# Editing a minibinder against a DUF4440 protein from Algoriphagus

Target, a DUF4440 domain-containing protein from Algoriphagus (possibly one domain of it): MITESELIRLSQEKFEKWEKSDLDSISNLFDDQGVLICSNGKPETKSEILEIVKSGSMALKNLHLQWAFARVYGNTGVVHGEGEITYAIKGEEHSGGLHFLDVWVEREGGWKLVSSHFNEPH

Starting 93-residue minibinder: NRFSEEDAEALLRVLELLAELARRAGKKGIARSIRRFERAFRQHRRAPNPKEQAQNFFRNVLKSLRSSGSDSDDTRALERLLEEVLEKLERIQ

This is the structural model for those sequences.
Amino acid sequence: MITESELIRLSQEKFEKWEKSDLDSISNLFDDQGVLICSNGKPETKSEILEIVKSGSMALKNLHLQWAFARVYGNTGVVHGEGEITYAIKGEEHSGGLHFLDVWVEREGGWKLVSSHFNEPH
Amino acid sequence: NRFSEEDAEALLRVLELLAELARRAGKKGIARSIRRFERAFRQHRRAPNPKEQAQNFFRNVLKSLRSSGSDSDDTRALERLLEEVLEKLERIQ
């Protein structure tokens, strides 16, 4: 059974692999039906997420995690966290807070991210 | 020895004090960050690593406070309290 610390590490790994533009690792972490939702509320599909990472249209880097908590519900895990991050939209860098909620589900090939939601904290 | 329920209650009281002190020091962004952590901590206090997350949070608040450039009696009091809380947390197993 996965531990809460291992779930938090998976969510951290997501941000690390995004920073490195590691498309294979990102593709492995996201469930095929997985979605990302940011501040605008638009759900991005897995293929859209991979294109965002590949093109660099949204780059995430230097996540400094301030806190994270996780809960395990059988084959489902939830990670709730907040940190500081540098992001670049069309090459222009901005720094600020990031609040995120990740939902992980255990599949035959390991734990997969089925929903990721992040936005600026208030 | 794990982080006890009594330790959690004491930490919640300290978080309330820290948020008010940050507000009085004119550090409204820090105060809001402390209140957000307080809500998350209250929700997740039975997670297996609440002490580590509190330590991480307080270290980050100190870093932000020291970077802010302002210096006043209230900011020095806030910094001292944060250091004392971190020292106490280090002594809990």

The site centered on the target's strand residues His64 through Phe69, along with Arg71, His80 and Glu82. Its helical Glu4, Ser5 and Ile8 lay at one edge, and its loop residues Pro121 and His122 at another. The binder approached with helices 2 and 3 and the loop between them. All structures here were modeled, so every binding effect is a prediction rather than a measurement.

## Trial 1: P48E and N49V

Both edits fell in the binder's loop, where Pro48 rested against the target's Glu4 and Asn49 grazed its Ser5. Relative to the running best, here the starting design, the pair strengthened the predicted interaction and was carried forward.

Glu48 stayed against Glu4 and hydrogen-bonded to it through its own backbone, while Val49 lightly touched the target's Glu4, Ser5, Ile8 and Ala68. Replacing proline frees a backbone NH, which may have offset having two negative charges close together. Neither edit was tested alone.

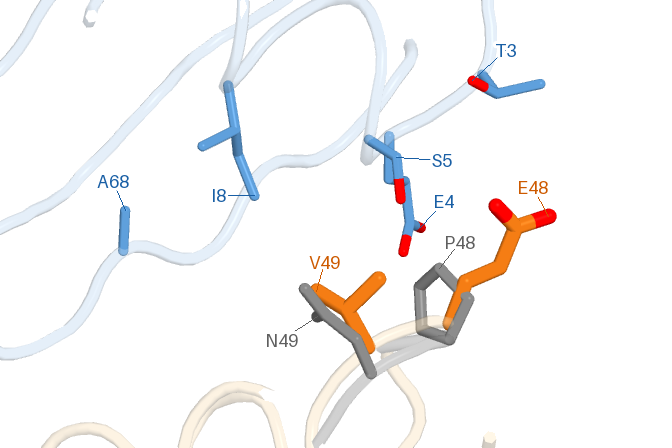
P48E and N49V, with old side chains in gray, new ones in orange, and the target's Thr3, Glu4, Ser5, Ile8 and Ala68 in blue. Here and below, any dashes link polar atoms that lie close in one sampled model; the text follows the consensus of the predictions, so the two can differ.

## Trial 2: Q53M

Gln53, in binder helix 3, lay against the target's Trp67, Ala68 and Phe69 and hydrogen-bonded to the Ala68 backbone. With the running best as the baseline, Q53M lowered computed affinity and was dropped.

Met53 covered the same residues, but its side chain could not replace the amide's hydrogen bond, which was the likely cost. In the binder's loop, Val49 gained packing on Phe69, while Glu48 lost its packing and backbone bond with Glu4.

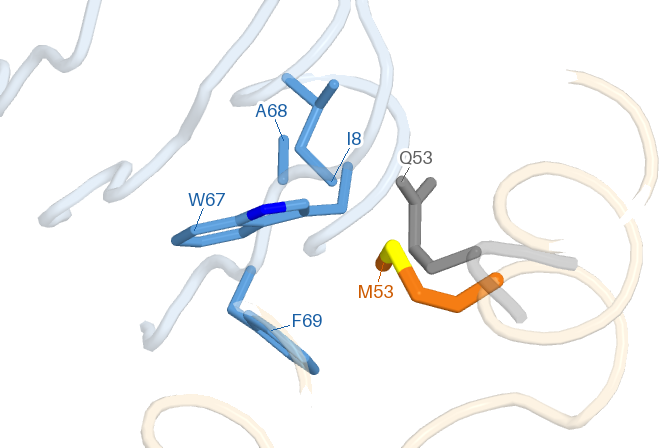
Q53M beside the target's Ile8, Trp67, Ala68 and Phe69.

## Trial 3: F41W and E48D

Phe41, in binder helix 2, only skimmed the target's Phe69, while the loop's Glu48 leaned on and bonded to the target's Glu4. Predicted affinity went down, and neither edit was kept.

Trp41 made no more contact than phenylalanine had. The shorter Asp48 kept the nearby like charge but lost the packing and bond, plausibly a poor trade. The binder also lost its His44 bond to His80 and its Gln53 packing on Ala68, though Val49 reached Phe69. Either edit could have contributed.

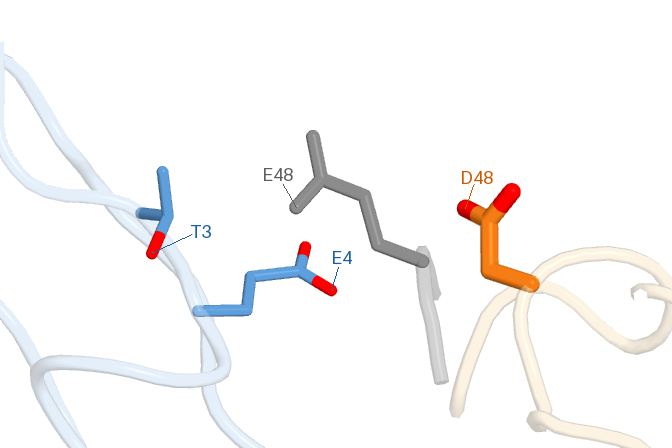
E48D near the target's Thr3 and Glu4.

## Trial 4: R36H

Arg36, in binder helix 2, formed a salt bridge with the target's Glu82, lay along Pro121 and hydrogen-bonded to the His122 backbone. R36H made the modeled interaction weaker than the running best's, so arginine stayed.

His36 contacted all three residues and hydrogen-bonded to Glu82, but the salt bridge and backbone bond were gone. A shorter, mostly neutral side chain probably could not substitute for arginine's reach and charge.

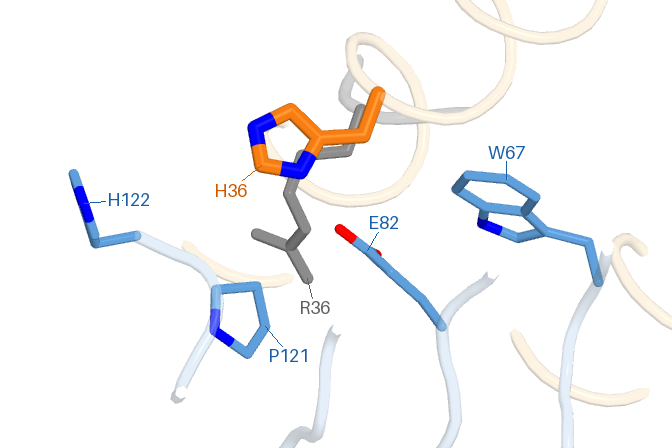
R36H among the target's Trp67, Glu82, Pro121 and His122.

## Trial 5: A47Y and F57V

The binder's loop residue Ala47 brushed the target's Glu4, Phe69 and Ala70, and Phe57 in helix 3 brushed its Gln66 and Trp67. Against the running best, these edits sharply lowered expected affinity and were discarded.

The variant had no reliable bound arrangement to read contacts from. Tyrosine may have crowded the loop, or valine, a poor helix former, may have unsettled helix 3.

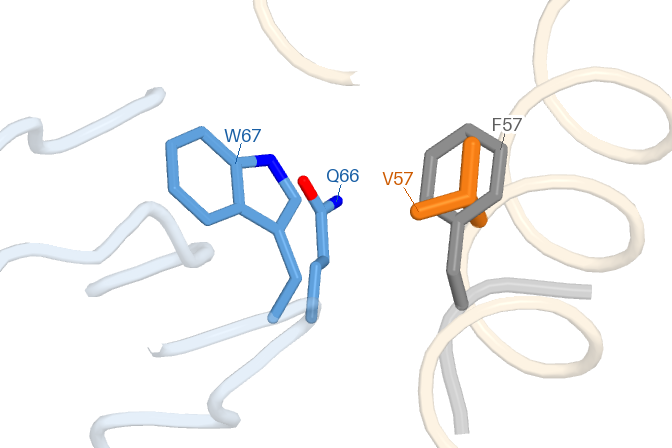
F57V beside the target's Gln66 and Trp67.

## Trial 6: R46D

Arg46, in the binder's loop, had no consistent contact with the target. Predicted affinity went up with R46D, and this became the running best.

Asp46 made no consistent contact either, so the contacts did not explain the gain. Reversing the charge might have suited the target's Arg71 or steadied the loop.

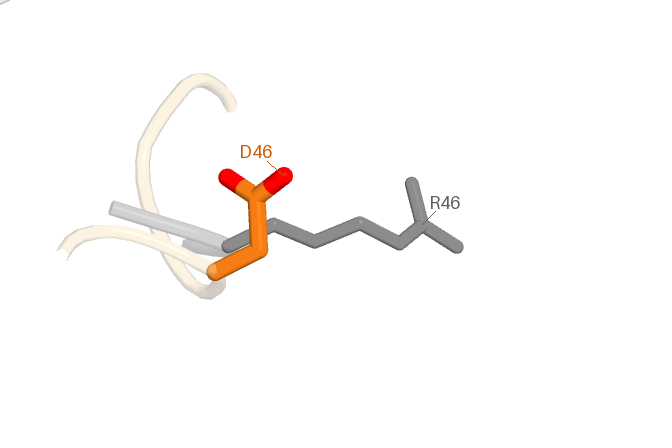
R46D, with no target residue close enough to draw.

## Trial 7: L18N

Leu18 sat in binder helix 1, without any lasting target contact. Compared with the running best, L18N left the computed interaction far weaker and was rejected.

No dependable placement on the target emerged. Leucine often holds helices together, whereas asparagine is polar and a weak helix former, so the edit may have disturbed the fold supporting the interface.

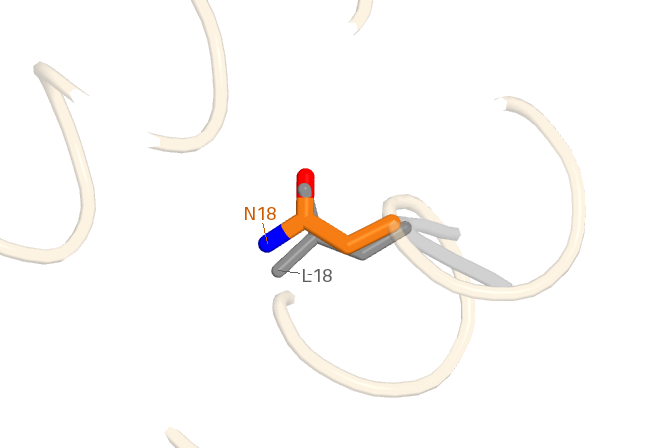
L18N laid onto the earlier design's pose, with no target residue close enough to draw.

## Trial 8: F41I and N56S

The binder's Phe41 in helix 2 grazed the target's Phe69, and Asn56 in helix 3 grazed its Gln66. The pair dropped predicted affinity far below the running best and was not kept.

Ile41 remained marginal, and Ser56 added a hydrogen bond to the target's Leu65 backbone. However, the binder lost Glu48's bond to the Glu4 backbone and Gln53's packing on Phe69. Both replacements of Phe41 accompanied declines, hinting at a structural role, but neither was isolated.

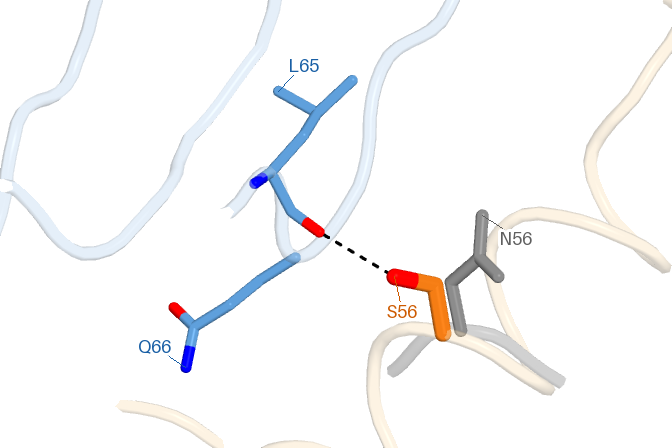
N56S next to the target's Leu65 and Gln66.

## Trial 9: P50I

Pro50, at the start of binder helix 3, made only glancing contact with the target's Phe69. Modeled affinity went up, and P50I joined the running best.

Ile50 packed against Phe69. The binder's Val49 also settled onto Phe69 and Ser5 and bonded to Glu4 through its own backbone, although Glu48 lost its bond to the Glu4 backbone. Fuller nonpolar coverage of the aromatic ring was the likely benefit.

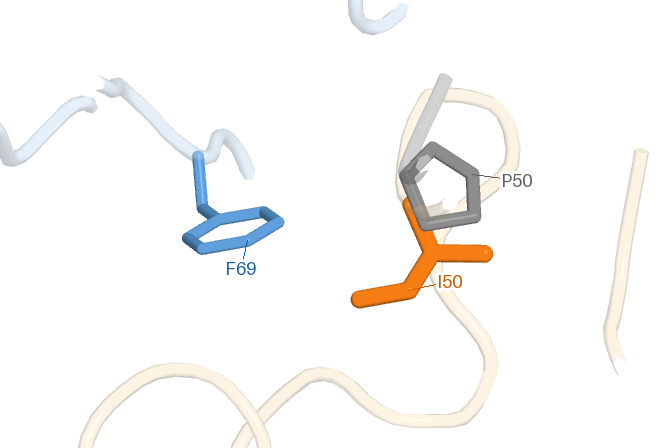
P50I beside the target's Phe69.

## Trial 10: A40G and V49A

Ala40, in binder helix 2, sat against the target's Trp67 and Phe69. The loop's Val49 contacted its Ser5 and Phe69 and bonded to Glu4. Relative to the running best, the predicted interaction became much weaker, and both edits were dropped.

The complex could not be modeled with confidence. Both edits removed nonpolar surface from around Phe69, and glycine also destabilizes helices, so either could have been responsible.

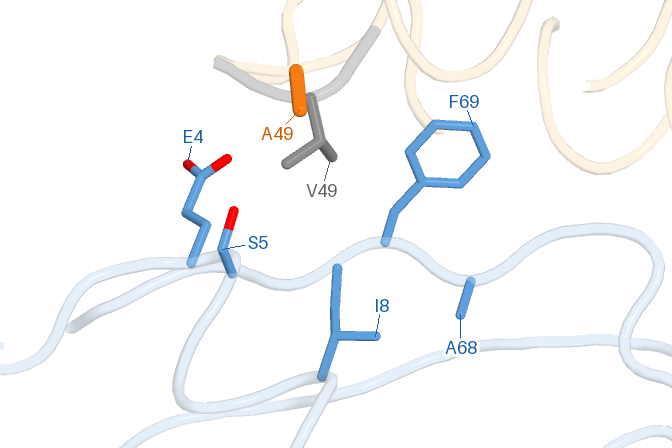
V49A with the target's Glu4, Ser5, Ile8, Ala68 and Phe69.

## Trial 11: Q43I

Gln43, in binder helix 2, hydrogen-bonded through its backbone to the target's Arg71. Q43I kept expected affinity at about baseline, and the running best stayed unchanged.

Ile43 only brushed Arg71, while the binder's Val49 picked up packing on Ile8. These changes may have canceled, or the bond may have contributed little.

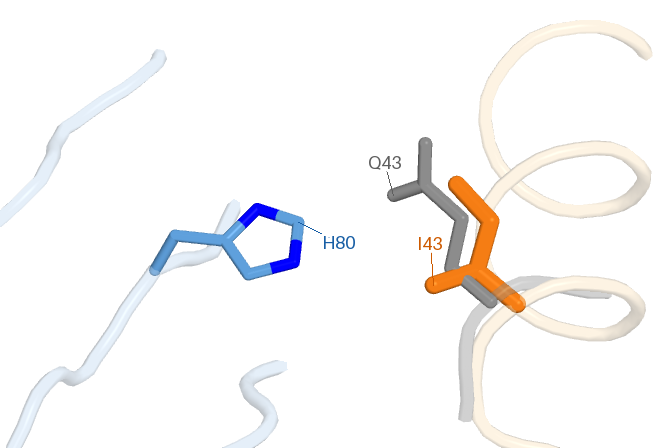
Q43I near the target's His80.

## Trial 12: A47L and V49W

In the binder's loop, Ala47 now rested on the target's Phe69, while Val49 contacted its Glu4, Ser5 and Phe69. Computed affinity fell steeply, so neither edit was retained.

The variant found no convincing position on the target. Two larger side chains may have overfilled the space between the target's helix and strand. Both bulky replacements of Ala47 accompanied large losses, though always with a second edit.

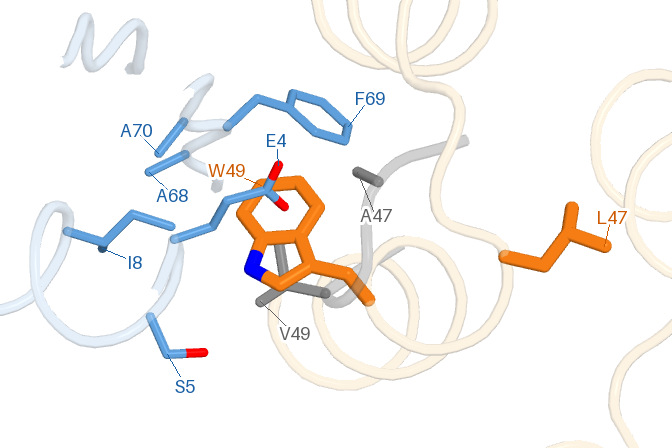
V49W and A47L among the target's Glu4, Ser5, Ile8, Ala68, Phe69 and Ala70.

## Trial 13: F37N and Q43E

In binder helix 2, Phe37 lay against the target's Trp67 and Phe69, and Gln43 had its backbone bond to Arg71. The modeled interaction was far weaker than the running best's, and the pair was discarded.

No trustworthy complex resulted. Putting a small polar amide against two aromatic rings was the likelier cause, since position 43 had tolerated isoleucine, but glutamate there was never tested alone.

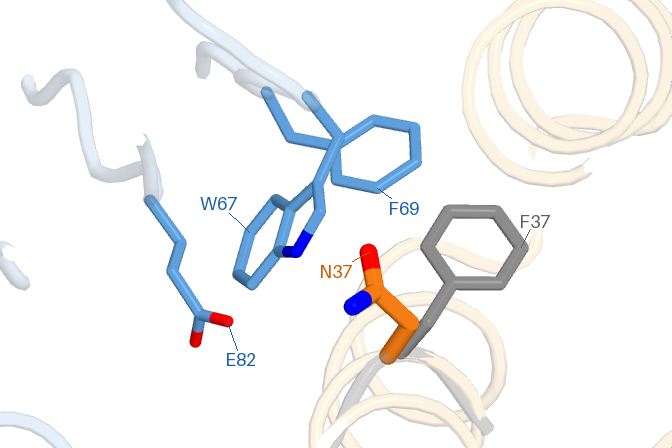
F37N laid onto the earlier design's pose, with the target's Trp67, Phe69 and Glu82.

## Trial 14: S33E and H44I

In binder helix 2, Ser33 skimmed the target's Gln66 and Glu82. His44 contacted its Phe69 and Arg71 and hydrogen-bonded to His80. From the running best's baseline, predicted affinity dropped heavily, and both edits were rejected.

The binding geometry was too uncertain to interpret. Glu33 may have repelled the target's Glu82, while Ile44 offered neither a flat ring nor a side-chain partner for His80.

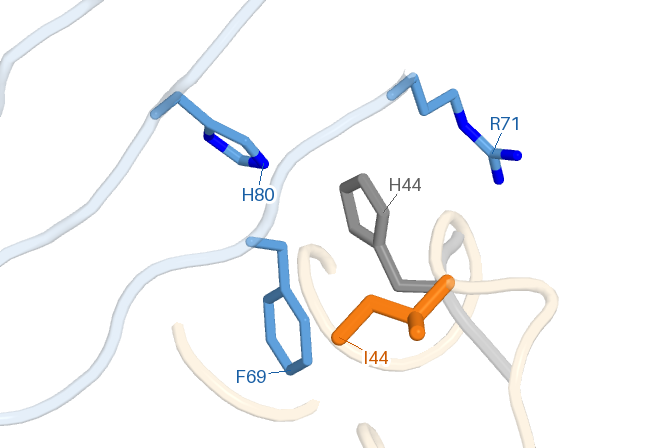
H44I laid onto the earlier design's pose, with the target's Phe69, Arg71 and His80.

## Trial 15: H44Y and A47S

The binder's His44 still linked the target's Phe69, Arg71 and His80, and the loop's Ala47 rested on Phe69. Expected affinity went up, and both edits were carried forward.

Tyr44 preserved histidine's contacts, including the hydrogen bond, and added packing on His80. Ser47 traded Phe69 packing for a hydrogen bond to the target's Glu4, while the binder's Val49 lost its own. A larger polar ring and a small hydroxyl both plausibly suited their surroundings, but their contributions could not be separated.

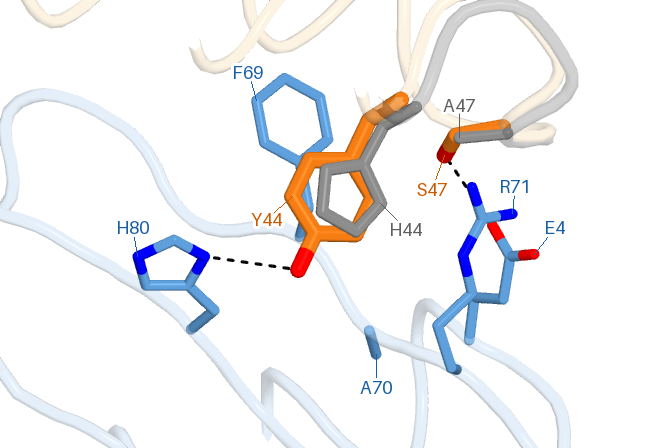
H44Y and A47S with the target's Glu4, Phe69, Ala70, Arg71 and His80.

## Trial 16: R36F and E48K

The binder's Arg36 in helix 2 engaged the target's Glu82, Pro121 and His122, while the loop's Glu48 packed against and bonded to Glu4. Relative to the running best, the predicted interaction weakened, and the pair was dropped.

Phe36 lay against the target's His99 and Pro121 without arginine's polar bonds. Despite its complementary charge, Lys48 kept only its own backbone's bond to Glu4. The binder's Tyr44 lost hold of His80, though Ser33, Ser47 and Phe57 gained contacts. As with R36H, losing the salt bridge probably mattered, but E48K may have contributed.

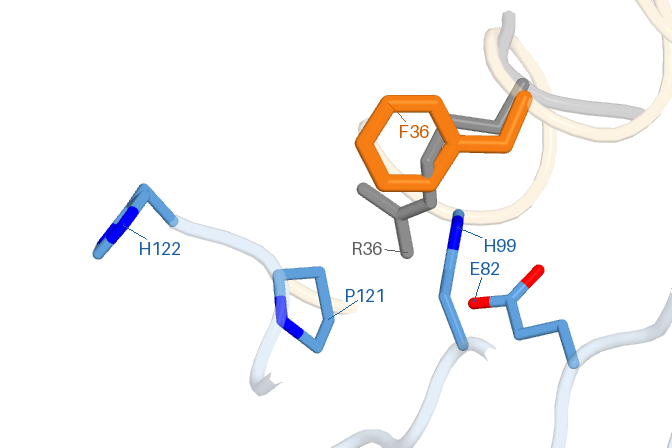
R36F near the target's Glu82, His99, Pro121 and His122.

## The final design

The overall best came from trial 15 and carried H44Y, R46D, A47S, P48E, N49V and P50I: NRFSEEDAEALLRVLELLAELARRAGKKGIARSIRRFERAFRQYRDSEVIKEQAQNFFRNVLKSLRSSGSDSDDTRALERLLEEVLEKLERIQ

Its predicted binding was far better than the start's, with a confidently modeled interface. Here the binder's Asp46 formed a salt bridge with the target's Arg71, a possible explanation for its earlier benefit.

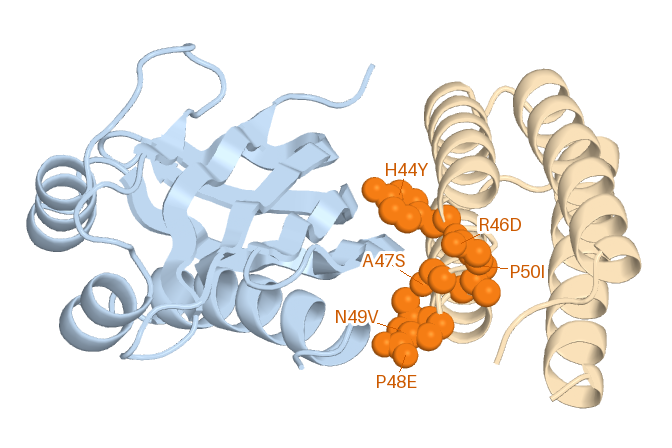
The whole final complex, with the target in pale blue, the binder in pale orange and side chains that differ from the start as orange spheres.

## What this target wants from a binder

The predictions favored nonpolar coverage of the target's Trp67 and Phe69: binder Phe37 and Ala40 on both rings, with Val49 and Ile50 on Phe69. Of these, only Ile50 was supported by a single edit.

Around that patch, they favored specific polar partners. These were arginine at binder position 36 for Glu82 and His122, glutamine at 53 for the Ala68 backbone, a hydrogen-bonding ring at 44 for His80, and aspartate at 46 near Arg71. The target's Glu4 was met by a small hydroxyl at 47 and glutamate at 48. Binder Asn60 retained its bond to His64 but was never varied.

The predictions argued against giving up Arg36's charge or Gln53's hydrogen bond, and against making Leu18 polar, even though it lay away from the interface. More tentatively, since the evidence came from paired edits, they disfavored bulk at 47 and 49, replacing Phe41, and stripping nonpolar surface from 37, 40 or 49.